Biochemist: The target is an Rrf2 family transcriptional regulator from Nisaea.

Target sequence: MKFSTKGRYAVMAVCDLARHDDGRPVSLAEIASRQKISVSYLEQMFAQLRKARFVRSVRGPGGGYLLAIEPDQIKVSEVMTAIEHPVRGNSDDDGMFASRGCSDDPTKALWEEVGRQVLGYLDQVTVDDIVSGRIPH

Starting minibinder sequence: SESEEEREYRRMRRRRYEEYLQMRRALENGDAEDQYGMPPEELRQMYEDVQEYMRERGWYPFDEDFFELLN

Folding the sequences together gives this model.
Amino acid sequence: MKFSTKGRYAVMAVCDLARHDDGRPVSLAEIASRQKISVSYLEQMFAQLRKARFVRSVRGPGGGYLLAIEPDQIKVSEVMTAIEHPVRGNSDDDGMFASRGCSDDPTKALWEEVGRQVLGYLDQVTVDDIVSGRIPH
Amino acid sequence: SESEEEREYRRMRRRRYEEYLQMRRALENGDAEDQYGMPPEELRQMYEDVQEYMRERGWYPFDEDFFELLN
Repeated sequence: MKFSTKGRYAVMAVCDLARHDDGRPVSLAEIASRQKISVSYLEQMFAQLRKARFVRSVRGPGGGYLLAIEPDQIKVSEVMTAIEHPVRGNSDDDGMFASRGCSDDPTKALWEEVGRQVLGYLDQVTVDDIVSGRIPH
Repeated sequence: SESEEEREYRRMRRRRYEEYLQMRRALENGDAEDQYGMPPEELRQMYEDVQEYMRERGWYPFDEDFFELLN
């Protein structure tokens, strides 16, 4: 697993959607304006998030996105994975904890273990934990 | 005659092109933190991902150099 910039901003966008979900769809333009990121960047992310069934789209005037799953059922690790391993995409980009494959690198096991422990922590954090301020320190 | 759907699509492409140019200018001017609240290397990653996204959709004519060649 890797921790890309895109994955981190996808988690932020899902949390923004969750914070502003009052039963009406939230547009990507609204999220982009609040978070100061590209609407096109969000479009890429939300296409992947929709395929992973974390969000659903609503067409037409007043359209946008809604969560498809309750925030307490959305793990941060799952959002990161959906962005970094899209259903039809390629995720060969190097990450902080990516293995170099067949290299005879004595530190390979170290970085694989660090990545596994970080993923384990993110498996325990939900979108609801974030938007409710329940992140332990 | 162009349908309303076609006009809306064209307006949307124009807005995306303007957004793309804004990111490029922010990178060129060192304004990533001021305009996007992100380090320059993160803005560059976002910019490059958006560029690839636009290429995949066939929005290549919105590239400044390519657009100039067409006009």

Structural biologist: All the structures and effects here are computed predictions, untested by experiment.

Biochemist: What happens with leucine in place of the binder's Arg16 and tyrosine in place of its Met38?

Structural biologist: Arg16 lies against target Val39 and forms a salt bridge with Glu43, while Met38 rests on target Tyr9. Predicted affinity decreases sharply. The mutant has no reliable pose, so lost charge pairing and added bulk are both possible causes.

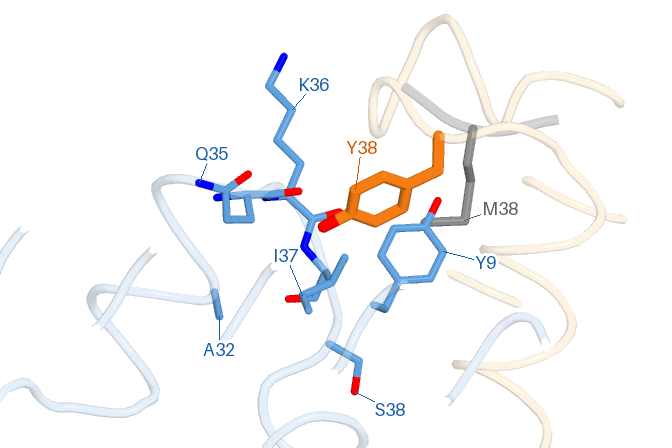
Tyrosine in place of Met38 is overlaid on the earlier pose near target Tyr9, Lys36 and Ile37, with the old side chain gray, the new one orange and target residues blue. Here and below, any dashes link polar atoms that lie close in one sampled model; the text follows the consensus of the predictions, so the two can differ.

Biochemist: And phenylalanine in place of Tyr36, with glutamate in place of Gln45?

Structural biologist: Tyr36 grazes target Lys36, and Gln45 hydrogen-bonds to target Thr5. Computed binding goes down. The binder's placement is uncertain, and I can't separate the missing hydroxyl from the added charge.

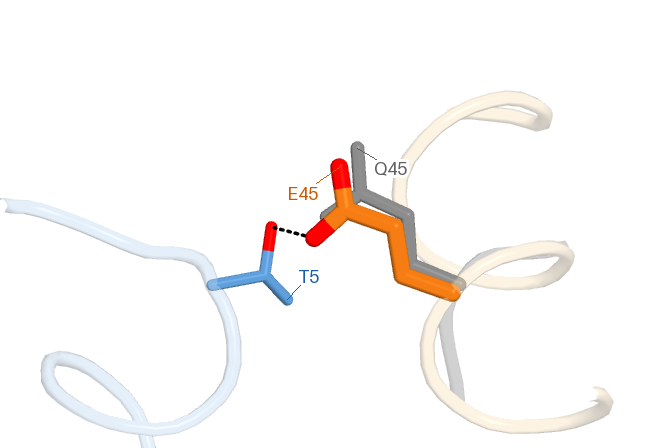
Glutamate in place of Gln45, with target Thr5.

Biochemist: What about glutamine in place of Arg24 and leucine in place of Val50?

Structural biologist: Arg24 has no lasting target contact, whereas Val50 sits against target Ser40 and Tyr41. The pair is predicted to destabilize the complex greatly. No dependable pose emerges; leucine may crowd the interface, though losing Arg24 could also matter.

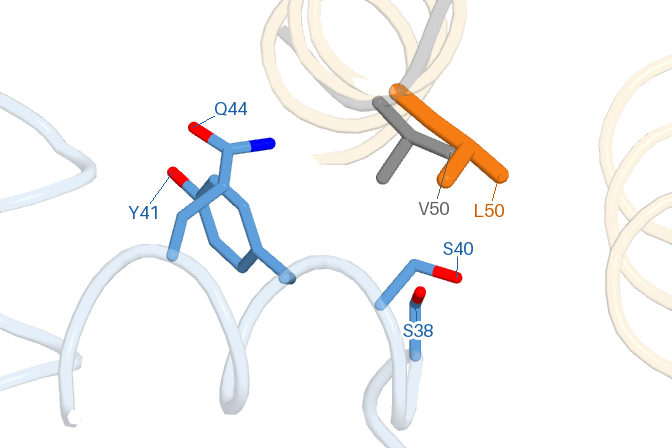
Leucine in place of Val50, overlaid on the earlier pose near target Ser40 and Tyr41.

Biochemist: How does arginine in place of Met12 fare?

Structural biologist: Met12 makes no consistent contact with the target. The substitution is predicted to be deleterious. With no trustworthy pose, the contacts offer no explanation.

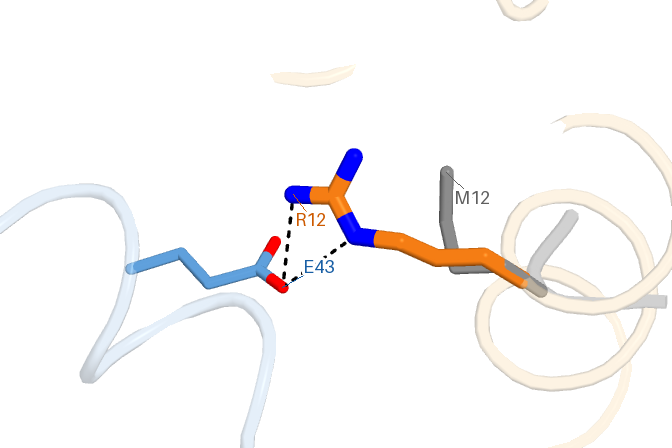
Arginine in place of Met12, with target Glu43.

Biochemist: And aspartate in place of Glu42?

Structural biologist: Glu42, on the binder's third helix, touches target Thr5, pairs with Arg8 and hydrogen-bonds to Tyr9. Predicted affinity increases, making this the best design so far. Aspartate keeps those interactions, adds a hydrogen bond to Thr5 and settles against Tyr9, while binder Gln45 trades its hydrogen bond to Thr5 for simple contact. The shorter side chain probably seats the same charge more snugly.

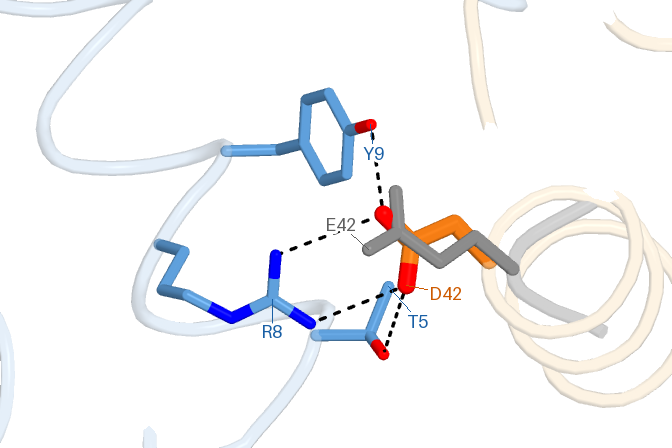
Aspartate in place of Glu42, with target Thr5, Arg8 and Tyr9.

Biochemist: From there, what about leucine in place of Asp42 and tyrosine in place of Met46?

Structural biologist: Asp42 holds target Thr5, Arg8 and Tyr9, and Met46 nestles among target Ile37, Ser38 and Tyr41. Computed binding goes down steeply. The pose is unresolved, but leucine cannot form a salt bridge, and tyrosine may fit poorly where flexible methionine sat. Either could be responsible.

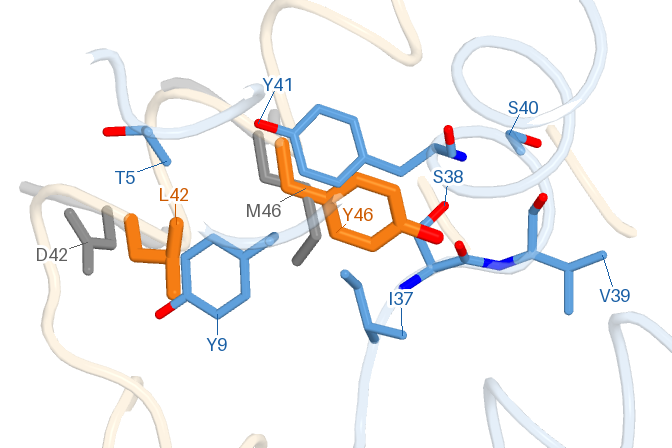
Leucine in place of Asp42 and tyrosine in place of Met46, overlaid on the earlier pose near target Thr5, Tyr9, Ile37 and Tyr41.

Biochemist: Suppose we have tyrosine in place of Arg16 and phenylalanine in place of Met46?

Structural biologist: Arg16 now touches target Val39, hydrogen-bonds to Ser40 and pairs with Glu43; Met46 still meets target Ile37, Ser38 and Tyr41. This combination is predicted to diminish binding greatly. There is no convincing pose, and this mutant alone can't tell us which ring is at fault.

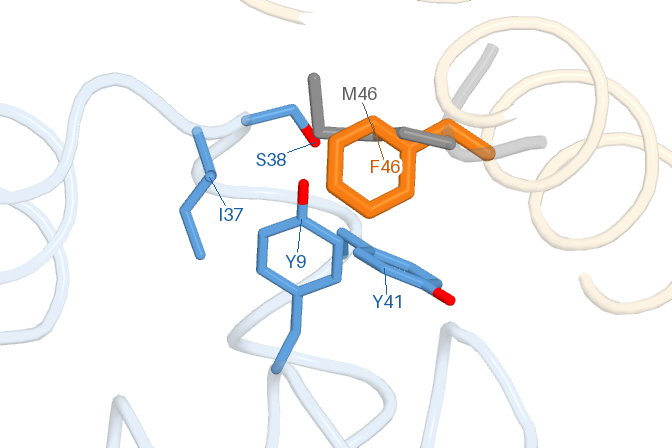
Phenylalanine in place of Met46, with target Tyr9, Ile37, Ser38 and Tyr41.

Biochemist: And tyrosine in place of Arg16 with glutamine in place of Arg57?

Structural biologist: Arg16 has those same contacts, and Arg57 has no steady partner on the target. The pair is predicted to boost binding, so both are carried forward. Tyr16 lies against target Ser40 and hydrogen-bonds to its backbone, while Gln57 stays unengaged. Binder Arg15 takes over the contacts with target Val39, Ser40 and Glu43. That may outweigh the loss of binder Met23's contact with target Ser38, and of hydrogen bonds to target Thr5 and Gln44. Neither substitution is isolated, but tolerance of Tyr16 here casts suspicion on Phe46 in the previous mutant.

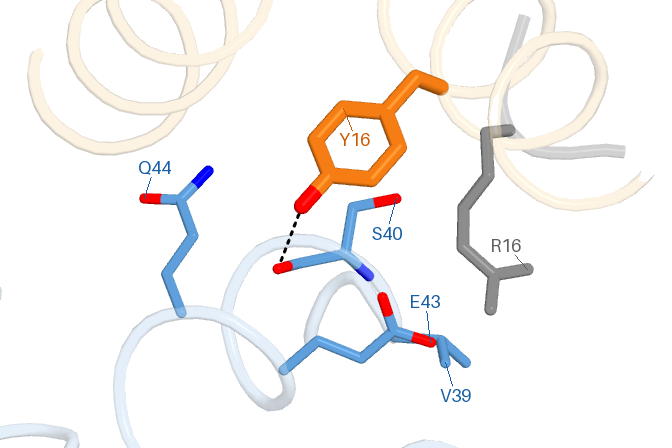
Tyrosine in place of Arg16, with target Val39, Ser40, Glu43 and Gln44.

Biochemist: What does tyrosine in place of Arg15 do?

Structural biologist: Arg15 leans on target Val39, hydrogen-bonds to Ser40 and forms a salt bridge with Glu43. Predicted affinity decreases markedly. Tyrosine retains only the Val39 contact. Binder Tyr16 and Asp49 gain hydrogen bonds to target Glu43 and Gln44, respectively, but these apparently can't replace arginine's polar interactions.

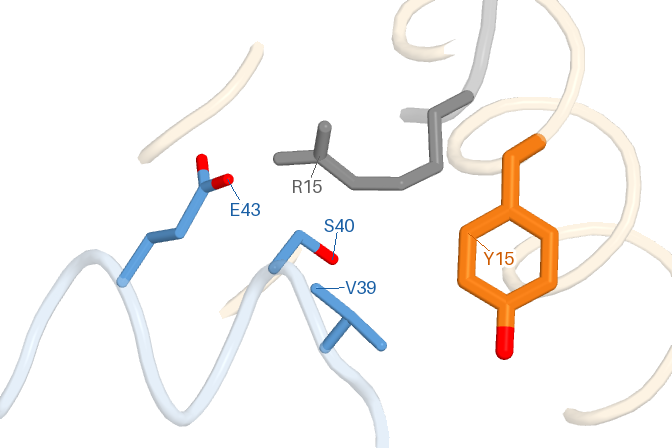
Tyrosine in place of Arg15, with target Val39, Ser40 and Glu43.

Biochemist: What about arginine in place of Met12 on the best design so far?

Structural biologist: Here Met12 just brushes target Glu43. The substitution is predicted to be beneficial, and it is kept. Arg12 forms a salt bridge with Glu43, binder Tyr16 hydrogen-bonds to that same glutamate, and binder Asp49 meets target Lys6. Its earlier predicted cost suggests that context matters: perhaps Arg16, a helical turn away, repelled it or competed for Glu43.

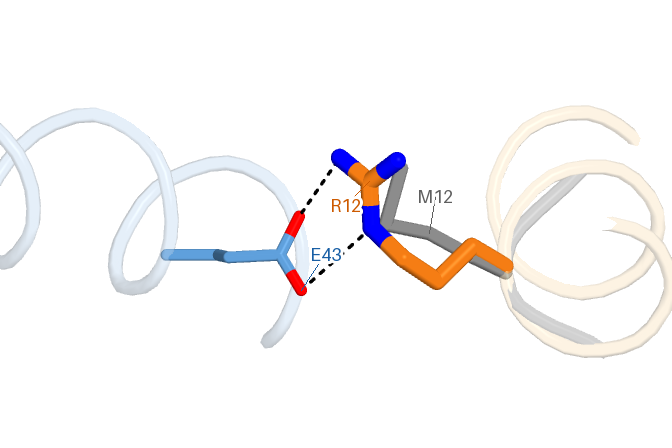
Arginine in place of Met12, with target Glu43.

Biochemist: And isoleucine in place of Arg15, with leucine in place of Tyr53?

Structural biologist: Arg15 engages target Val39, Ser40 and Glu43, and Tyr53 rests on target Gln44. Together the substitutions are predicted to be strongly deleterious. Leu53 still reaches Gln44, but Ile15 has no stable contact. Binder Tyr16 also loses its bond to the Ser40 backbone, and Asp49 leaves target Lys6. Removing arginine is the likelier cause, though leucine may contribute.

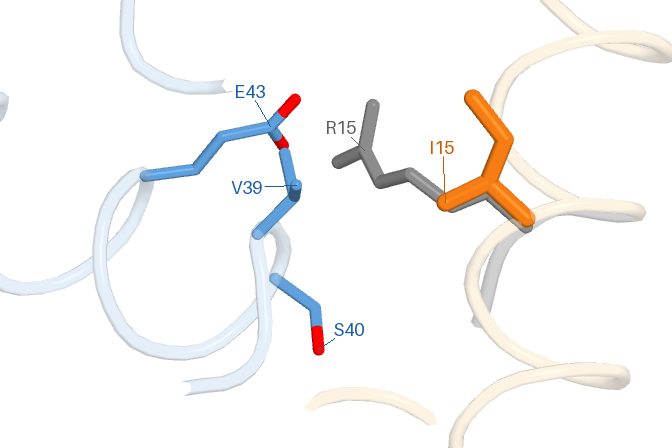
Isoleucine in place of Arg15, with target Val39, Ser40 and Glu43.

Biochemist: How about lysine in place of Glu19?

Structural biologist: Glu19, on the binder's first helix, hydrogen-bonds to target Ser38 and Ser40 and to the backbone of Val39 and Ser40. Computed binding goes down sharply. The binder adopts a different pose, with Lys19 pairing with target Glu43. A carboxylate suits the exposed backbone NH groups at the start of a helix, and lysine cannot accept their hydrogen bonds, so an anchor is probably lost.

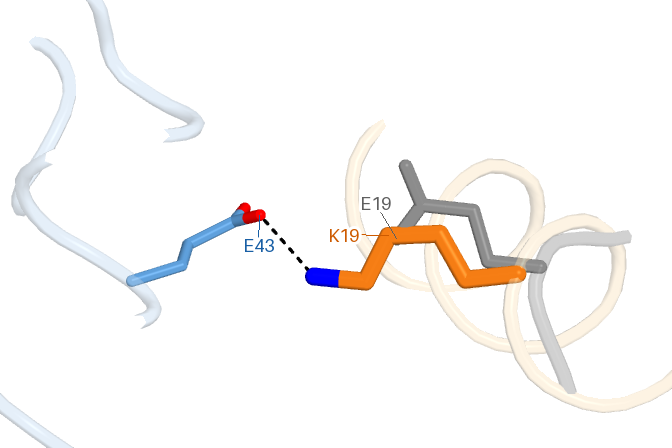
Lysine in place of Glu19 near target Glu43, with the old binder overlaid on the new pose.

Biochemist: With Arg12 present, what does tyrosine in place of Arg15 do?

Structural biologist: Arg15 still contacts target Val39, Ser40 and Glu43. The substitution is predicted to destabilize the complex severely. Tyr15 keeps only Val39; binder Tyr16 moves against Glu43, and Asp49 loses target Lys6. Arg12 seemingly cannot stand in for Arg15.

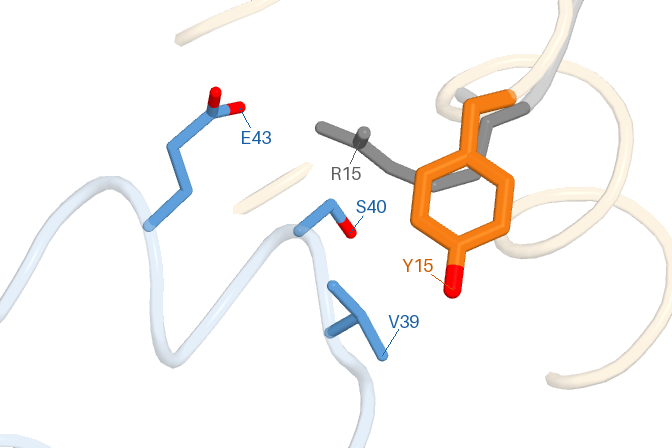
Tyrosine in place of Arg15, with target Val39, Ser40 and Glu43.

Biochemist: And histidine in place of Met38, with glycine in place of Asp49?

Structural biologist: Met38, in a binder loop, touches target Tyr9. Asp49 lies against target Lys6 and Tyr41, hydrogen-bonding to the latter. Predicted affinity decreases greatly. His38 hydrogen-bonds to target Tyr9 and the backbone of Gln35 and Lys36, but Gly49 merely skims target Gln44. Binder Met46 shifts from target Ser38 to Tyr9. Glycine removes contacts and may loosen the third helix, though histidine's own effect is unknown.

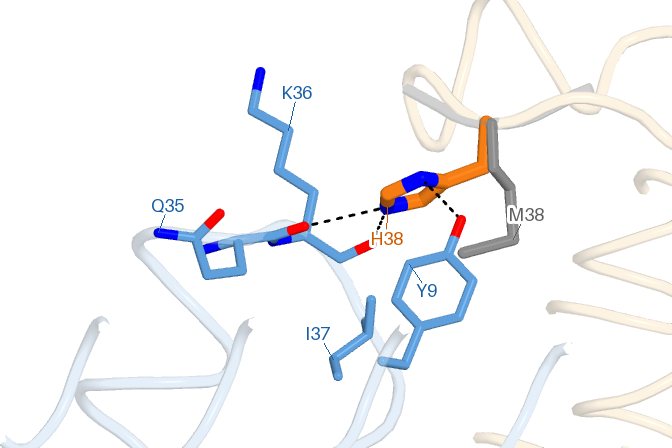
Histidine in place of Met38, with target Tyr9, Gln35, Lys36 and Ile37.

Biochemist: What follows from isoleucine in place of Arg12?

Structural biologist: Arg12 pairs with target Glu43. Replacing it is predicted to diminish binding. Isoleucine hardly reaches Glu43, and binder Asp49 loses target Lys6. Like methionine, it lacks the charge that seems useful in this setting.

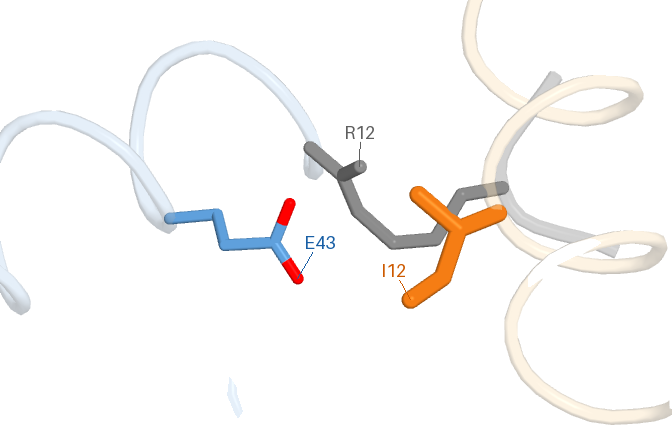
Isoleucine in place of Arg12, with target Glu43.

Biochemist: And asparagine in place of Asp34?

Structural biologist: Asp34, on the binder's second helix, only grazes target Lys36. The substitution is predicted to be neutral and is not kept. Asparagine makes the same glancing contact, so the charge probably matters little there.

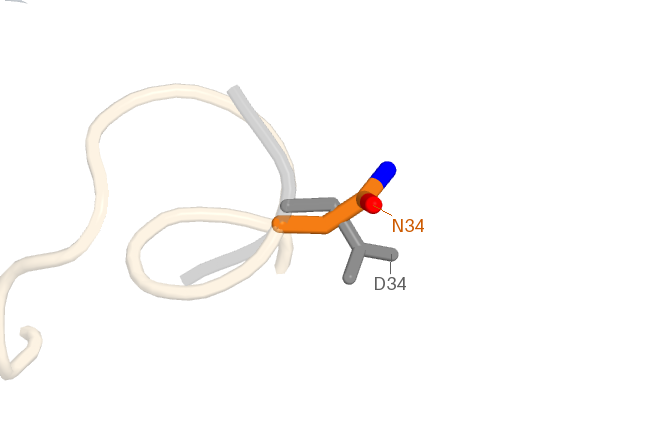
Asparagine in place of Asp34, with no target residue close enough to draw.

Biochemist: Which design is best overall?

Structural biologist: The one with Arg12, Tyr16, Asp42 and Gln57, whose predicted binding is far better than the starting design's.

Its sequence: SESEEEREYRRRRRRYYEEYLQMRRALENGDAEDQYGMPPEDLRQMYEDVQEYMREQGWYPFDEDFFELLN

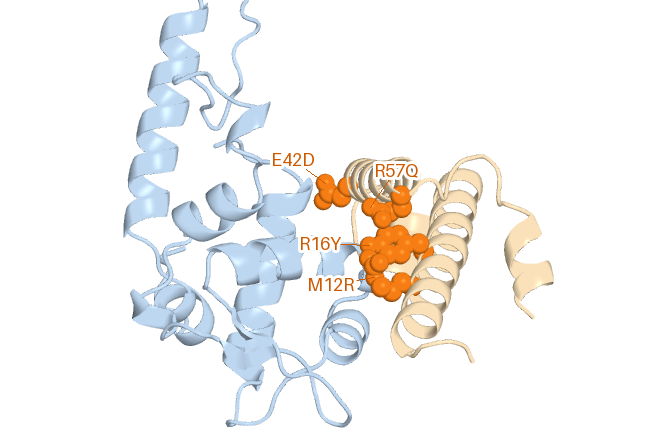
The whole final complex, with the target pale blue, the binder pale orange and side chains that differ from the start as orange spheres.

Biochemist: So what does this target want from a binder?

Structural biologist: On the binder's first helix, the predictions favor Glu19 accepting hydrogen bonds from target Ser38 through Ser40, and Arg15 and Arg12 pairing with target Glu43. Arg12 helps in the setting that includes Tyr16, which bonds to target Ser40 and Glu43.

On the third helix, they favor a short acid at position 42 facing target Thr5, Arg8 and Tyr9. They also support keeping flexible Met46, polar Asp49 and compact Val50 around target Tyr41, although that evidence comes from paired substitutions.

They argue against reversing the charge at binder position 19 or putting uncharged residues in place of Arg15 or Arg12, and more tentatively against aromatic rings at 46, glycine at 49 and extra bulk at 50.